User: What chemical problem does this site on a helix-turn-helix domain-containing protein from Schaedlerella pose for an antibody Fv?

Target: MQALIRKAEMDYCRSVRTLSRTNSRNTLVKRCKNMVYQQLHSRITSKDLAEQLEVSQSYLSRLFVREEGMKLTNYIAHVKIEAAKKKLLYTRDSYEEIAYALGFSTQSHFGQVFKKYAGMTPGQYQKLYRN

Starting Fv: VH: QVQLQQSGADLVRPGASVKLSCTASGFTVANRDIHWVKQRPEQGLEWIGRIFLQFDDIKYAPKFQDKATLTADTSSNTAYLQLSSLTSEDTAVYYCGRGHIIKSWGQGTTLTVSS VL: DIVMTQSQKLMSTSVGDRVSITCKASQIIEEELAWYQQKPGQSPKPLIYLATSRYTGVPDRFTGSGSGTDFTLTINNVQSDDLADYFCLQFYDDVRTFGAGTKLELK

Predicted starting complex, target first:
Amino acid sequence: MQALIRKAEMDYCRSVRTLSRTNSRNTLVKRCKNMVYQQLHSRITSKDLAEQLEVSQSYLSRLFVREEGMKLTNYIAHVKIEAAKKKLLYTRDSYEEIAYALGFSTQSHFGQVFKKYAGMTPGQYQKLYRN
Amino acid sequence: QVQLQQSGADLVRPGASVKLSCTASGFTVANRDIHWVKQRPEQGLEWIGRIFLQFDDIKYAPKFQDKATLTADTSSNTAYLQLSSLTSEDTAVYYCGRGHIIKSWGQGTTLTVSS
Amino acid sequence: DIVMTQSQKLMSTSVGDRVSITCKASQIIEEELAWYQQKPGQSPKPLIYLATSRYTGVPDRFTGSGSGTDFTLTINNVQSDDLADYFCLQFYDDVRTFGAGTKLELK
Repeated sequence: MQALIRKAEMDYCRSVRTLSRTNSRNTLVKRCKNMVYQQLHSRITSKDLAEQLEVSQSYLSRLFVREEGMKLTNYIAHVKIEAAKKKLLYTRDSYEEIAYALGFSTQSHFGQVFKKYAGMTPGQYQKLYRN
Repeated sequence: QVQLQQSGADLVRPGASVKLSCTASGFTVANRDIHWVKQRPEQGLEWIGRIFLQFDDIKYAPKFQDKATLTADTSSNTAYLQLSSLTSEDTAVYYCGRGHIIKSWGQGTTLTVSS
Repeated sequence: DIVMTQSQKLMSTSVGDRVSITCKASQIIEEELAWYQQKPGQSPKPLIYLATSRYTGVPDRFTGSGSGTDFTLTINNVQSDDLADYFCLQFYDDVRTFGAGTKLELK
């Protein structure tokens, strides 16, 4: 992880030019990412995002992989789990409250997705990092 | 029914400014790309820029960076193109268009700049 | 800026012919190209998006092909109603650019 952060910093000038070209060519992807953050607390699907952006779902999905190197569905989950981590550390919300607040249908599903992306359960994460 | 209704033809003097309007119906102007396109007589189409008001995301073609200002007003559901320091080169039909790939087009506004 | 070149400014044809209108990009734009039809006194009408996909209501005698830098709009069995100007548009870059257009007229 430190090496990845360092690589990003080393490539900053070149990466800014590359990211600017990518961002210039991929306003749709940048807008899609902003929409994910703005709609974080609701159920978000790639279909819904494609409809809001007035493009086909297949085009949006292909473009997102091209520019970000990951599937849009995985990106949505990742953003939600990062928000869940903050709620686990800085609020008194129950796991069910967190799941509902982030648009998961059940606490069980939330726990499965959390473990997949964080590498541990919400309870394990809270115990490890909460002061 | 998606529609873009543009303001009527306008005749203005060189050196003035003008503000052309594009009123949306069937959708909210603030959460869609609204593009502006210039077409001089017997000539092709030139992309001026686009606005996505919801994210304060405005982009101009380099040629129009100092000529055009794009705005939109949510309460009237209207997008605007302001053109400054008008010259005869600004005489054209101006279109607004909606969508990432411009799909819905307004009917156009004829602007004539004449002394 | 990405330059879109339509090398044919004017094409003469007859009803029933097959016509191919070309558009070349100054760099690779993959399939992010659209085609428009414009008749005198009218706004542009969308025909094709993503190089090959027809919009609803566009006759299937209009076909788009190509990817990368070289694109073609083909009109099979040209009708008198097809006499118009045709423009390509790239949306690969946030700064959109149009081709200069190709006018289709009867011989």

Model: The largely helical surface mixes charge with nonpolar patches. A binder must accommodate the target's basic R25, R31, R62 and R66 and acidic E54 while covering L28, M35, V55 and Y59. Numbering runs sequentially along each chain, not by an antibody scheme. Every structure and binding effect here is computed rather than measured.

User: True or false: with heavy-chain H100L and light-chain D94I, the Fv binds less well than the starting design.

Model: True, predicted binding is far weaker. Heavy-chain H100 in CDR-H3 rests against target L28 and V55, and light-chain D94 in CDR-L3 hydrogen-bonds to target T27. The mutant has no reliable modelled placement. Losing the ring or the polar bond could matter, but their effects cannot be separated.

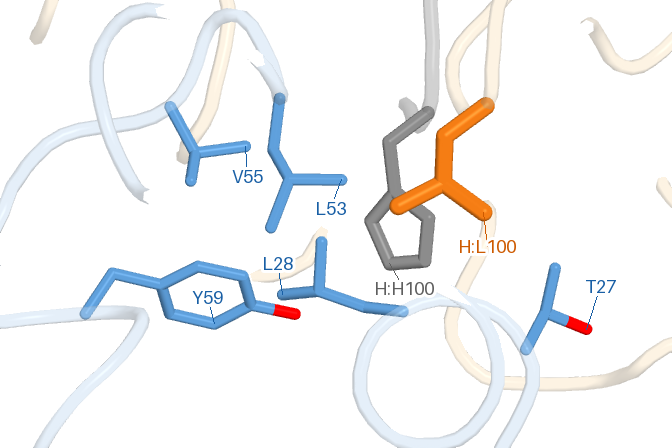
Heavy-chain H100L near target L28, V55 and Y59, with the old side chain gray, the new one orange and target residues blue. Only one of the repeated predictions is pictured each time, with dashes for its possible hydrogen bonds; the text goes by what most predictions agree on, which may be fewer bonds.

User: What is the expected outcome of heavy-chain H100Y with K103F?

Model: Probably improved binding, so this becomes the running best. Heavy-chain Y100 keeps the packing on target L28 and V55, and F103 reaches target E54, where lysine had no consistent contact. Light-chain Y92 loses its hold on target R25. Extra aromatic surface may help, though neither change can take sole credit.

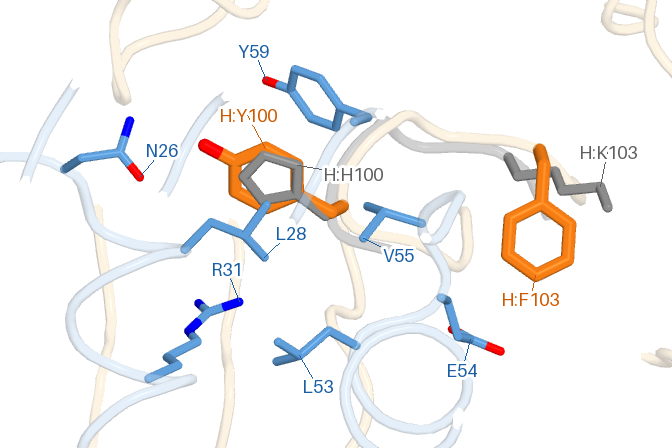
Heavy-chain H100Y and K103F near target L28, E54 and V55.

User: Is light-chain Y92L bad news for binding?

Model: No, predicted binding rises, and the change is kept. The CDR-L3 tyrosine has no stable contact by now, and leucine only grazes target R66. Light-chain E31 gains packing on target Y59, while light-chain E30 loses its salt bridge to R66. This exchange does not clearly explain the gain.

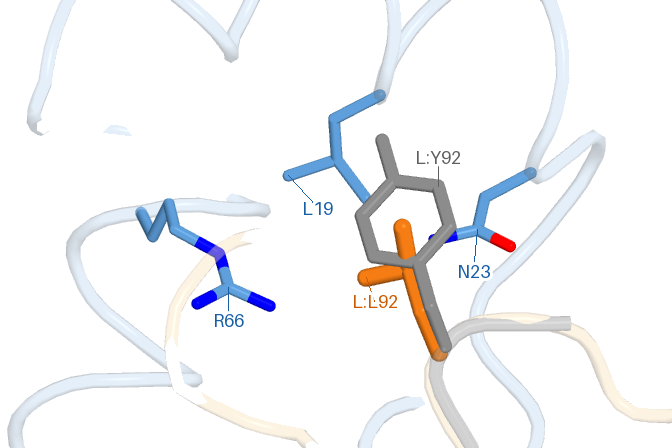
Light-chain Y92L near target L19, N23 and R66, with the old binder laid onto the new pose.

User: Classify the effect of heavy-chain F52Y with light-chain D94S: increased, decreased or unchanged binding.

Model: Decreased, in the prediction, so neither is kept. Heavy-chain 52 in CDR-H2 packs on target R31 with either ring, while light-chain 94 trades its hydrogen bond to target T27 for one to the T22 backbone. The Fv shifts, gaining contacts with target S24 and R25, but heavy-chain F55 leaves target M35 and Q38. That lost packing may outweigh the gains.

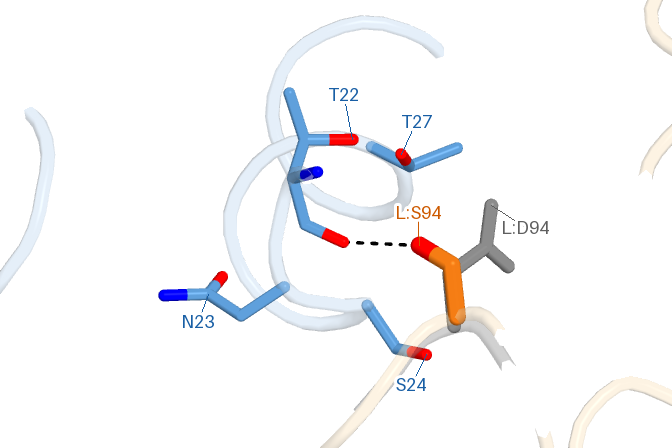
Light-chain D94S near target T22, S24 and T27, with the old binder laid onto the new pose.

User: Is the heavy-chain Y100F mutant better, worse or the same as the running best?

Model: Better, as modelled, and it takes over as the running best. The ring still covers target L28 and V55 and adds S24. The Fv repositions: heavy-chain R98 packs on target E54, and light-chain E30 forms salt bridges with target R25 and R66, while light-chain E32 loses its bridge to R66. A ring without a hydroxyl plausibly suits this mostly nonpolar patch.

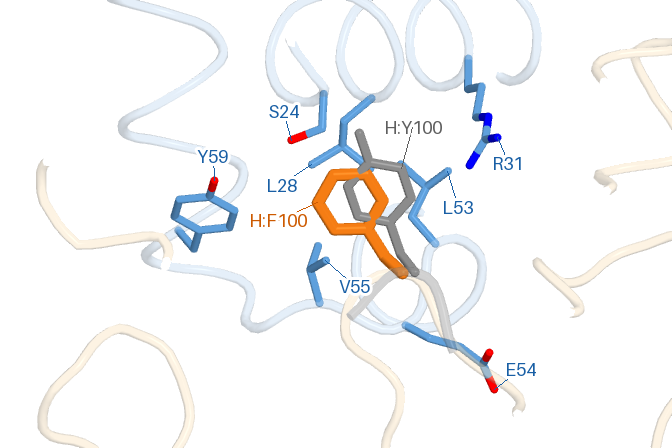
Heavy-chain Y100F near target S24, L28 and V55.

User: True or false: heavy-chain R32E with F100Y weakens binding relative to the running best.

Model: True, computed binding drops sharply. Heavy-chain R32 in CDR-H1 forms a salt bridge with target E54, and F100 covers target S24, L28 and V55. With both replaced, no dependable pose emerges. Tyrosine at 100 was workable earlier, so the likelier cause is placing an acid opposite E54, although that change is not isolated.

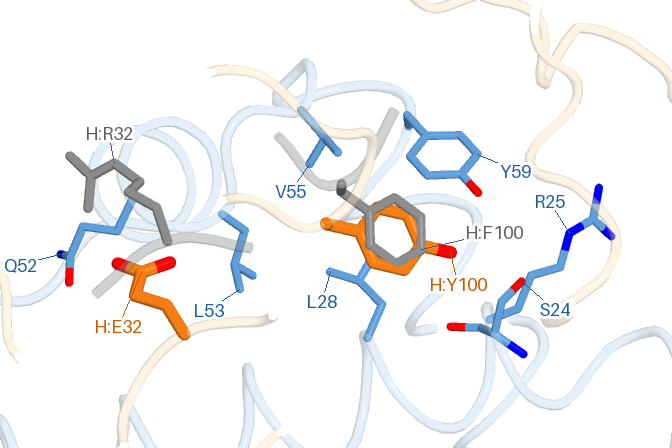
Heavy-chain F100Y and R32E near target L28, Q52 and V55.

User: What outcome is expected from heavy-chain D33Q?

Model: Probably diminished binding, so aspartate stays. Its salt bridge from CDR-H1 to target R31 becomes a hydrogen bond, and a new bond from heavy-chain R32 to the target's Q52 backbone does not compensate. The negative charge may be especially useful because heavy-chain R50 also lies near R31.

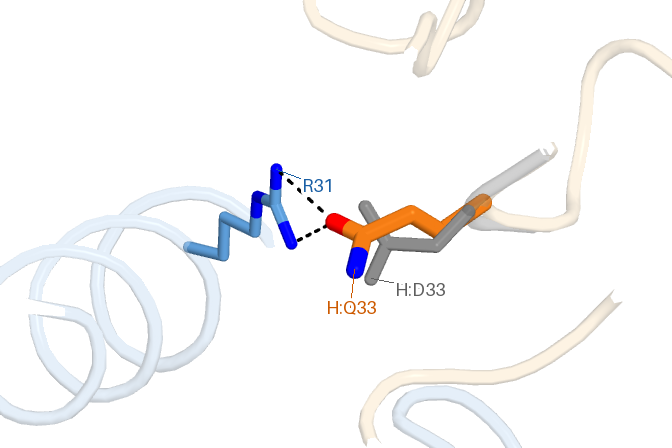
Heavy-chain D33Q beside target R31.

User: Does heavy-chain N31D spell trouble?

Model: No, predicted binding is about the same, and the running best stands. Both side chains merely brush target Q52, so a charge at this edge of CDR-H1 seems to have little to act on.

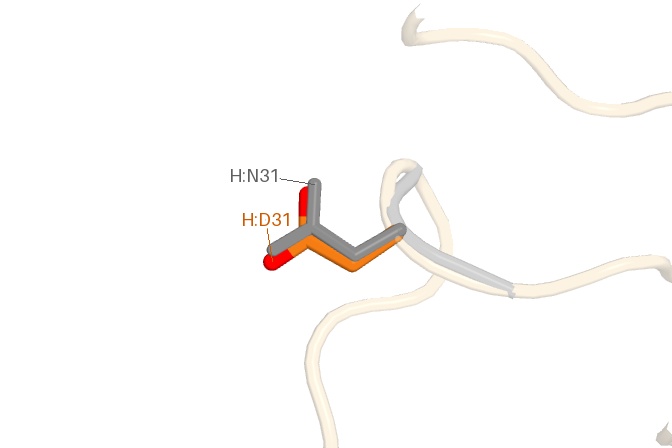
Heavy-chain N31D, with the old binder laid onto the new pose and no target residue close enough to draw.

User: How would you classify the effect of light-chain E32Q on binding?

Model: Greatly decreased, by prediction, so it is dropped. This CDR-L1 glutamate forms a salt bridge with target R25 and both packs on and hydrogen-bonds to Y59. Glutamine keeps the Y59 contacts and adds target N26 and L28, but loses the bridge. The Fv moves, and heavy-chain R32 and R98 stop packing on target E54. The charge probably helps position the whole interface.

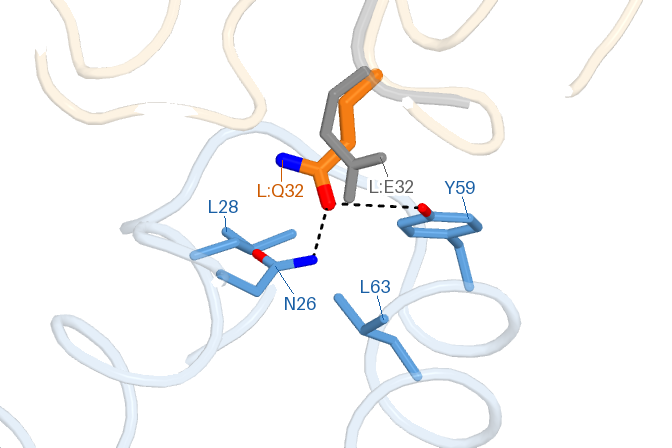
Light-chain E32Q near target N26, L28 and Y59, with the old binder laid onto the new pose.

User: Is light-chain D94S alone better, worse or the same?

Model: Worse in the model, so it is not kept. Serine retains the backbone pairing with target T22 and adds contacts there, but gives up the hydrogen bond to T27. Heavy-chain F55 again leaves target M35. Both serine mutants fare worse, suggesting that aspartate's bond to T27 helps seat the Fv.

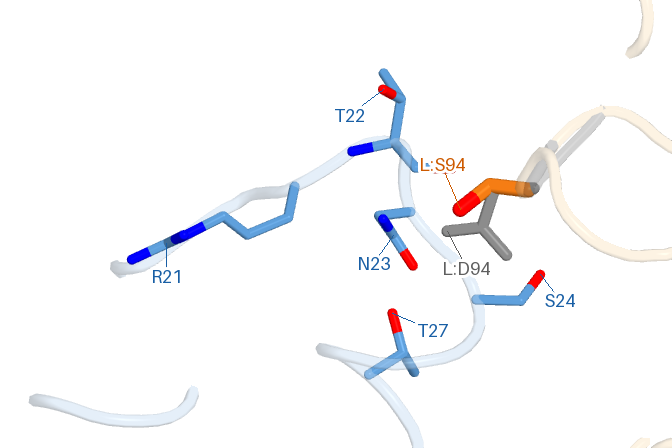
Light-chain D94S near target T22 and T27, with the old binder laid onto the new pose.

User: True or false: with light-chain L50F, the Fv no longer binds as well as the running best.

Model: True, it is predicted to bind much less well, so leucine stays. Either side chain packs from CDR-L2 onto target Y59, so the contacts do not explain the loss. The larger, rigid ring may simply fit poorly.

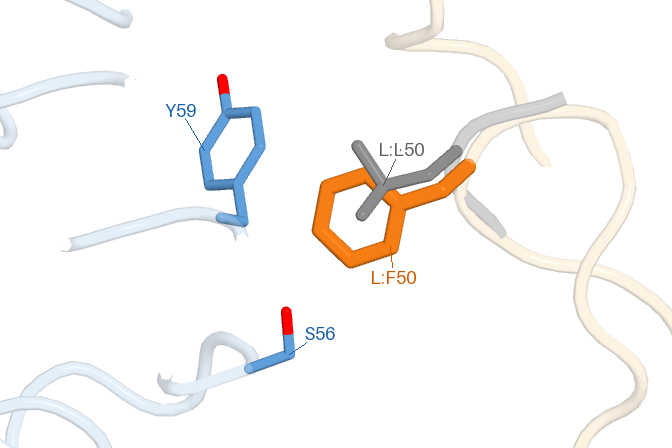
Light-chain L50F near target S56 and Y59.

User: What should we expect from the reversion heavy-chain F103K?

Model: Probably little change in binding, and F103 is retained. Its packing on target E54 disappears, while heavy-chain R32 gains a hydrogen bond to the target's Q52 backbone. This hints that position 100 drove the earlier paired gain, though the surrounding design has since changed.

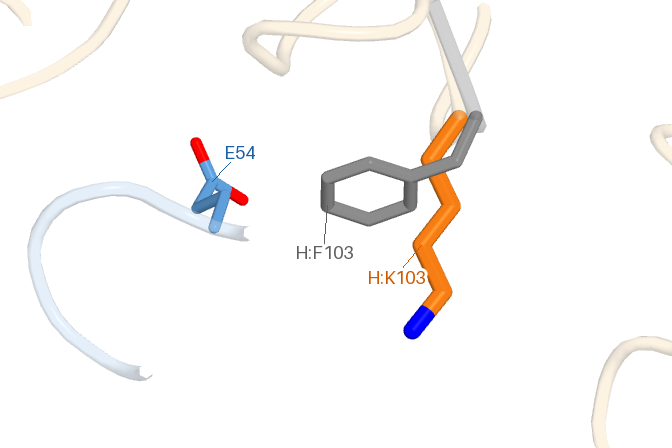
Heavy-chain F103K near target E54.

User: Is heavy-chain F52Y on its own bad news?

Model: No, it is roughly neutral for predicted binding and is not carried forward. Either ring lies against target R31, although heavy-chain R98 loses packing on target E54. The hydroxyl seems tolerated, which points to light-chain D94S as the liability in their earlier pairing.

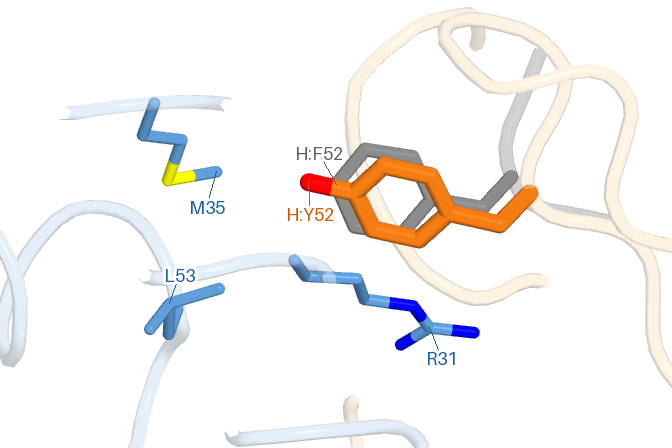
Heavy-chain F52Y near target R31, M35 and L53.

User: Classify light-chain L92M: increased, decreased or unchanged binding?

Model: Essentially unchanged, as computed, so leucine remains. In the current pose both residues pack on target R25 and hydrogen-bond to S24 through their own backbone. Those bonds need no particular side chain, which may explain the tolerance.

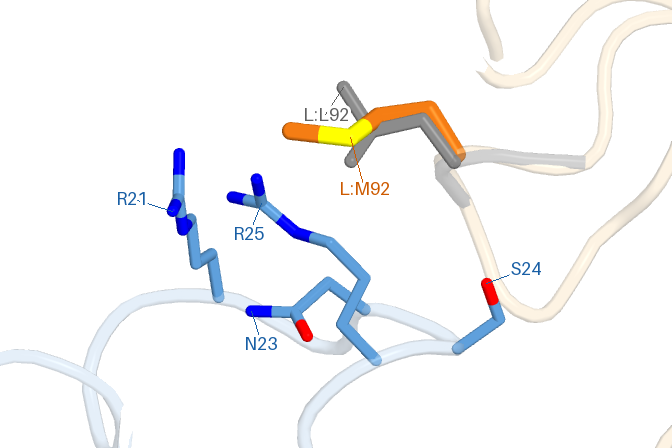
Light-chain L92M near target S24 and R25.

User: Which design is best overall?

Model: The one carrying heavy-chain H100F and K103F with light-chain Y92L. It is predicted to bind far better than the start, with a confidently modelled interface.

Its sequence: VH: QVQLQQSGADLVRPGASVKLSCTASGFTVANRDIHWVKQRPEQGLEWIGRIFLQFDDIKYAPKFQDKATLTADTSSNTAYLQLSSLTSEDTAVYYCGRGFIIFSWGQGTTLTVSS VL: DIVMTQSQKLMSTSVGDRVSITCKASQIIEEELAWYQQKPGQSPKPLIYLATSRYTGVPDRFTGSGSGTDFTLTINNVQSDDLADYFCLQFLDDVRTFGAGTKLELK

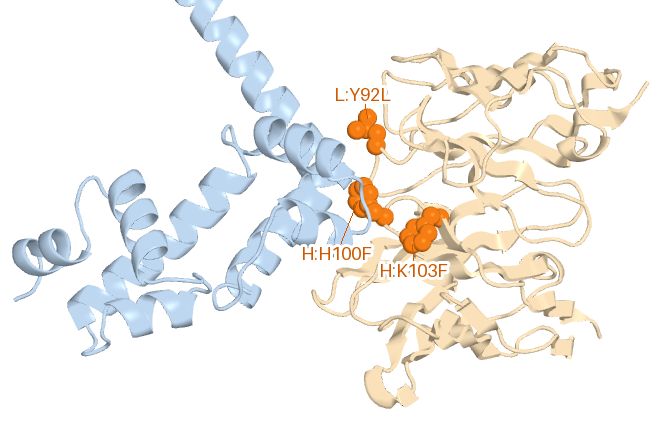
The whole final complex, with the target pale blue, the binder pale orange and side chains that differ from the start as orange spheres.

User: What does this target want from a binder?

Model: The predictions favor a nonpolar ring amid matched charges. Heavy-chain 100 does best as phenylalanine over target L28 and V55. Acids suit heavy-chain 33, facing target R31, and light-chain 32, facing R25, while heavy-chain R32 and R98 pair with target E54. Light-chain 94 prefers aspartate near target T27, light-chain 50 leucine against target Y59, and light-chain 92 leucine or methionine. Heavy-chain F55 covers the target's M35 region, though no mutant tests it directly.

Heavy-chain 31, 52 and 103 tolerate the alternatives tried. The predictions argue against neutralizing heavy-chain D33 or light-chain E32, serine at light-chain 94, phenylalanine at light-chain 50 and, less certainly, an acid facing target E54.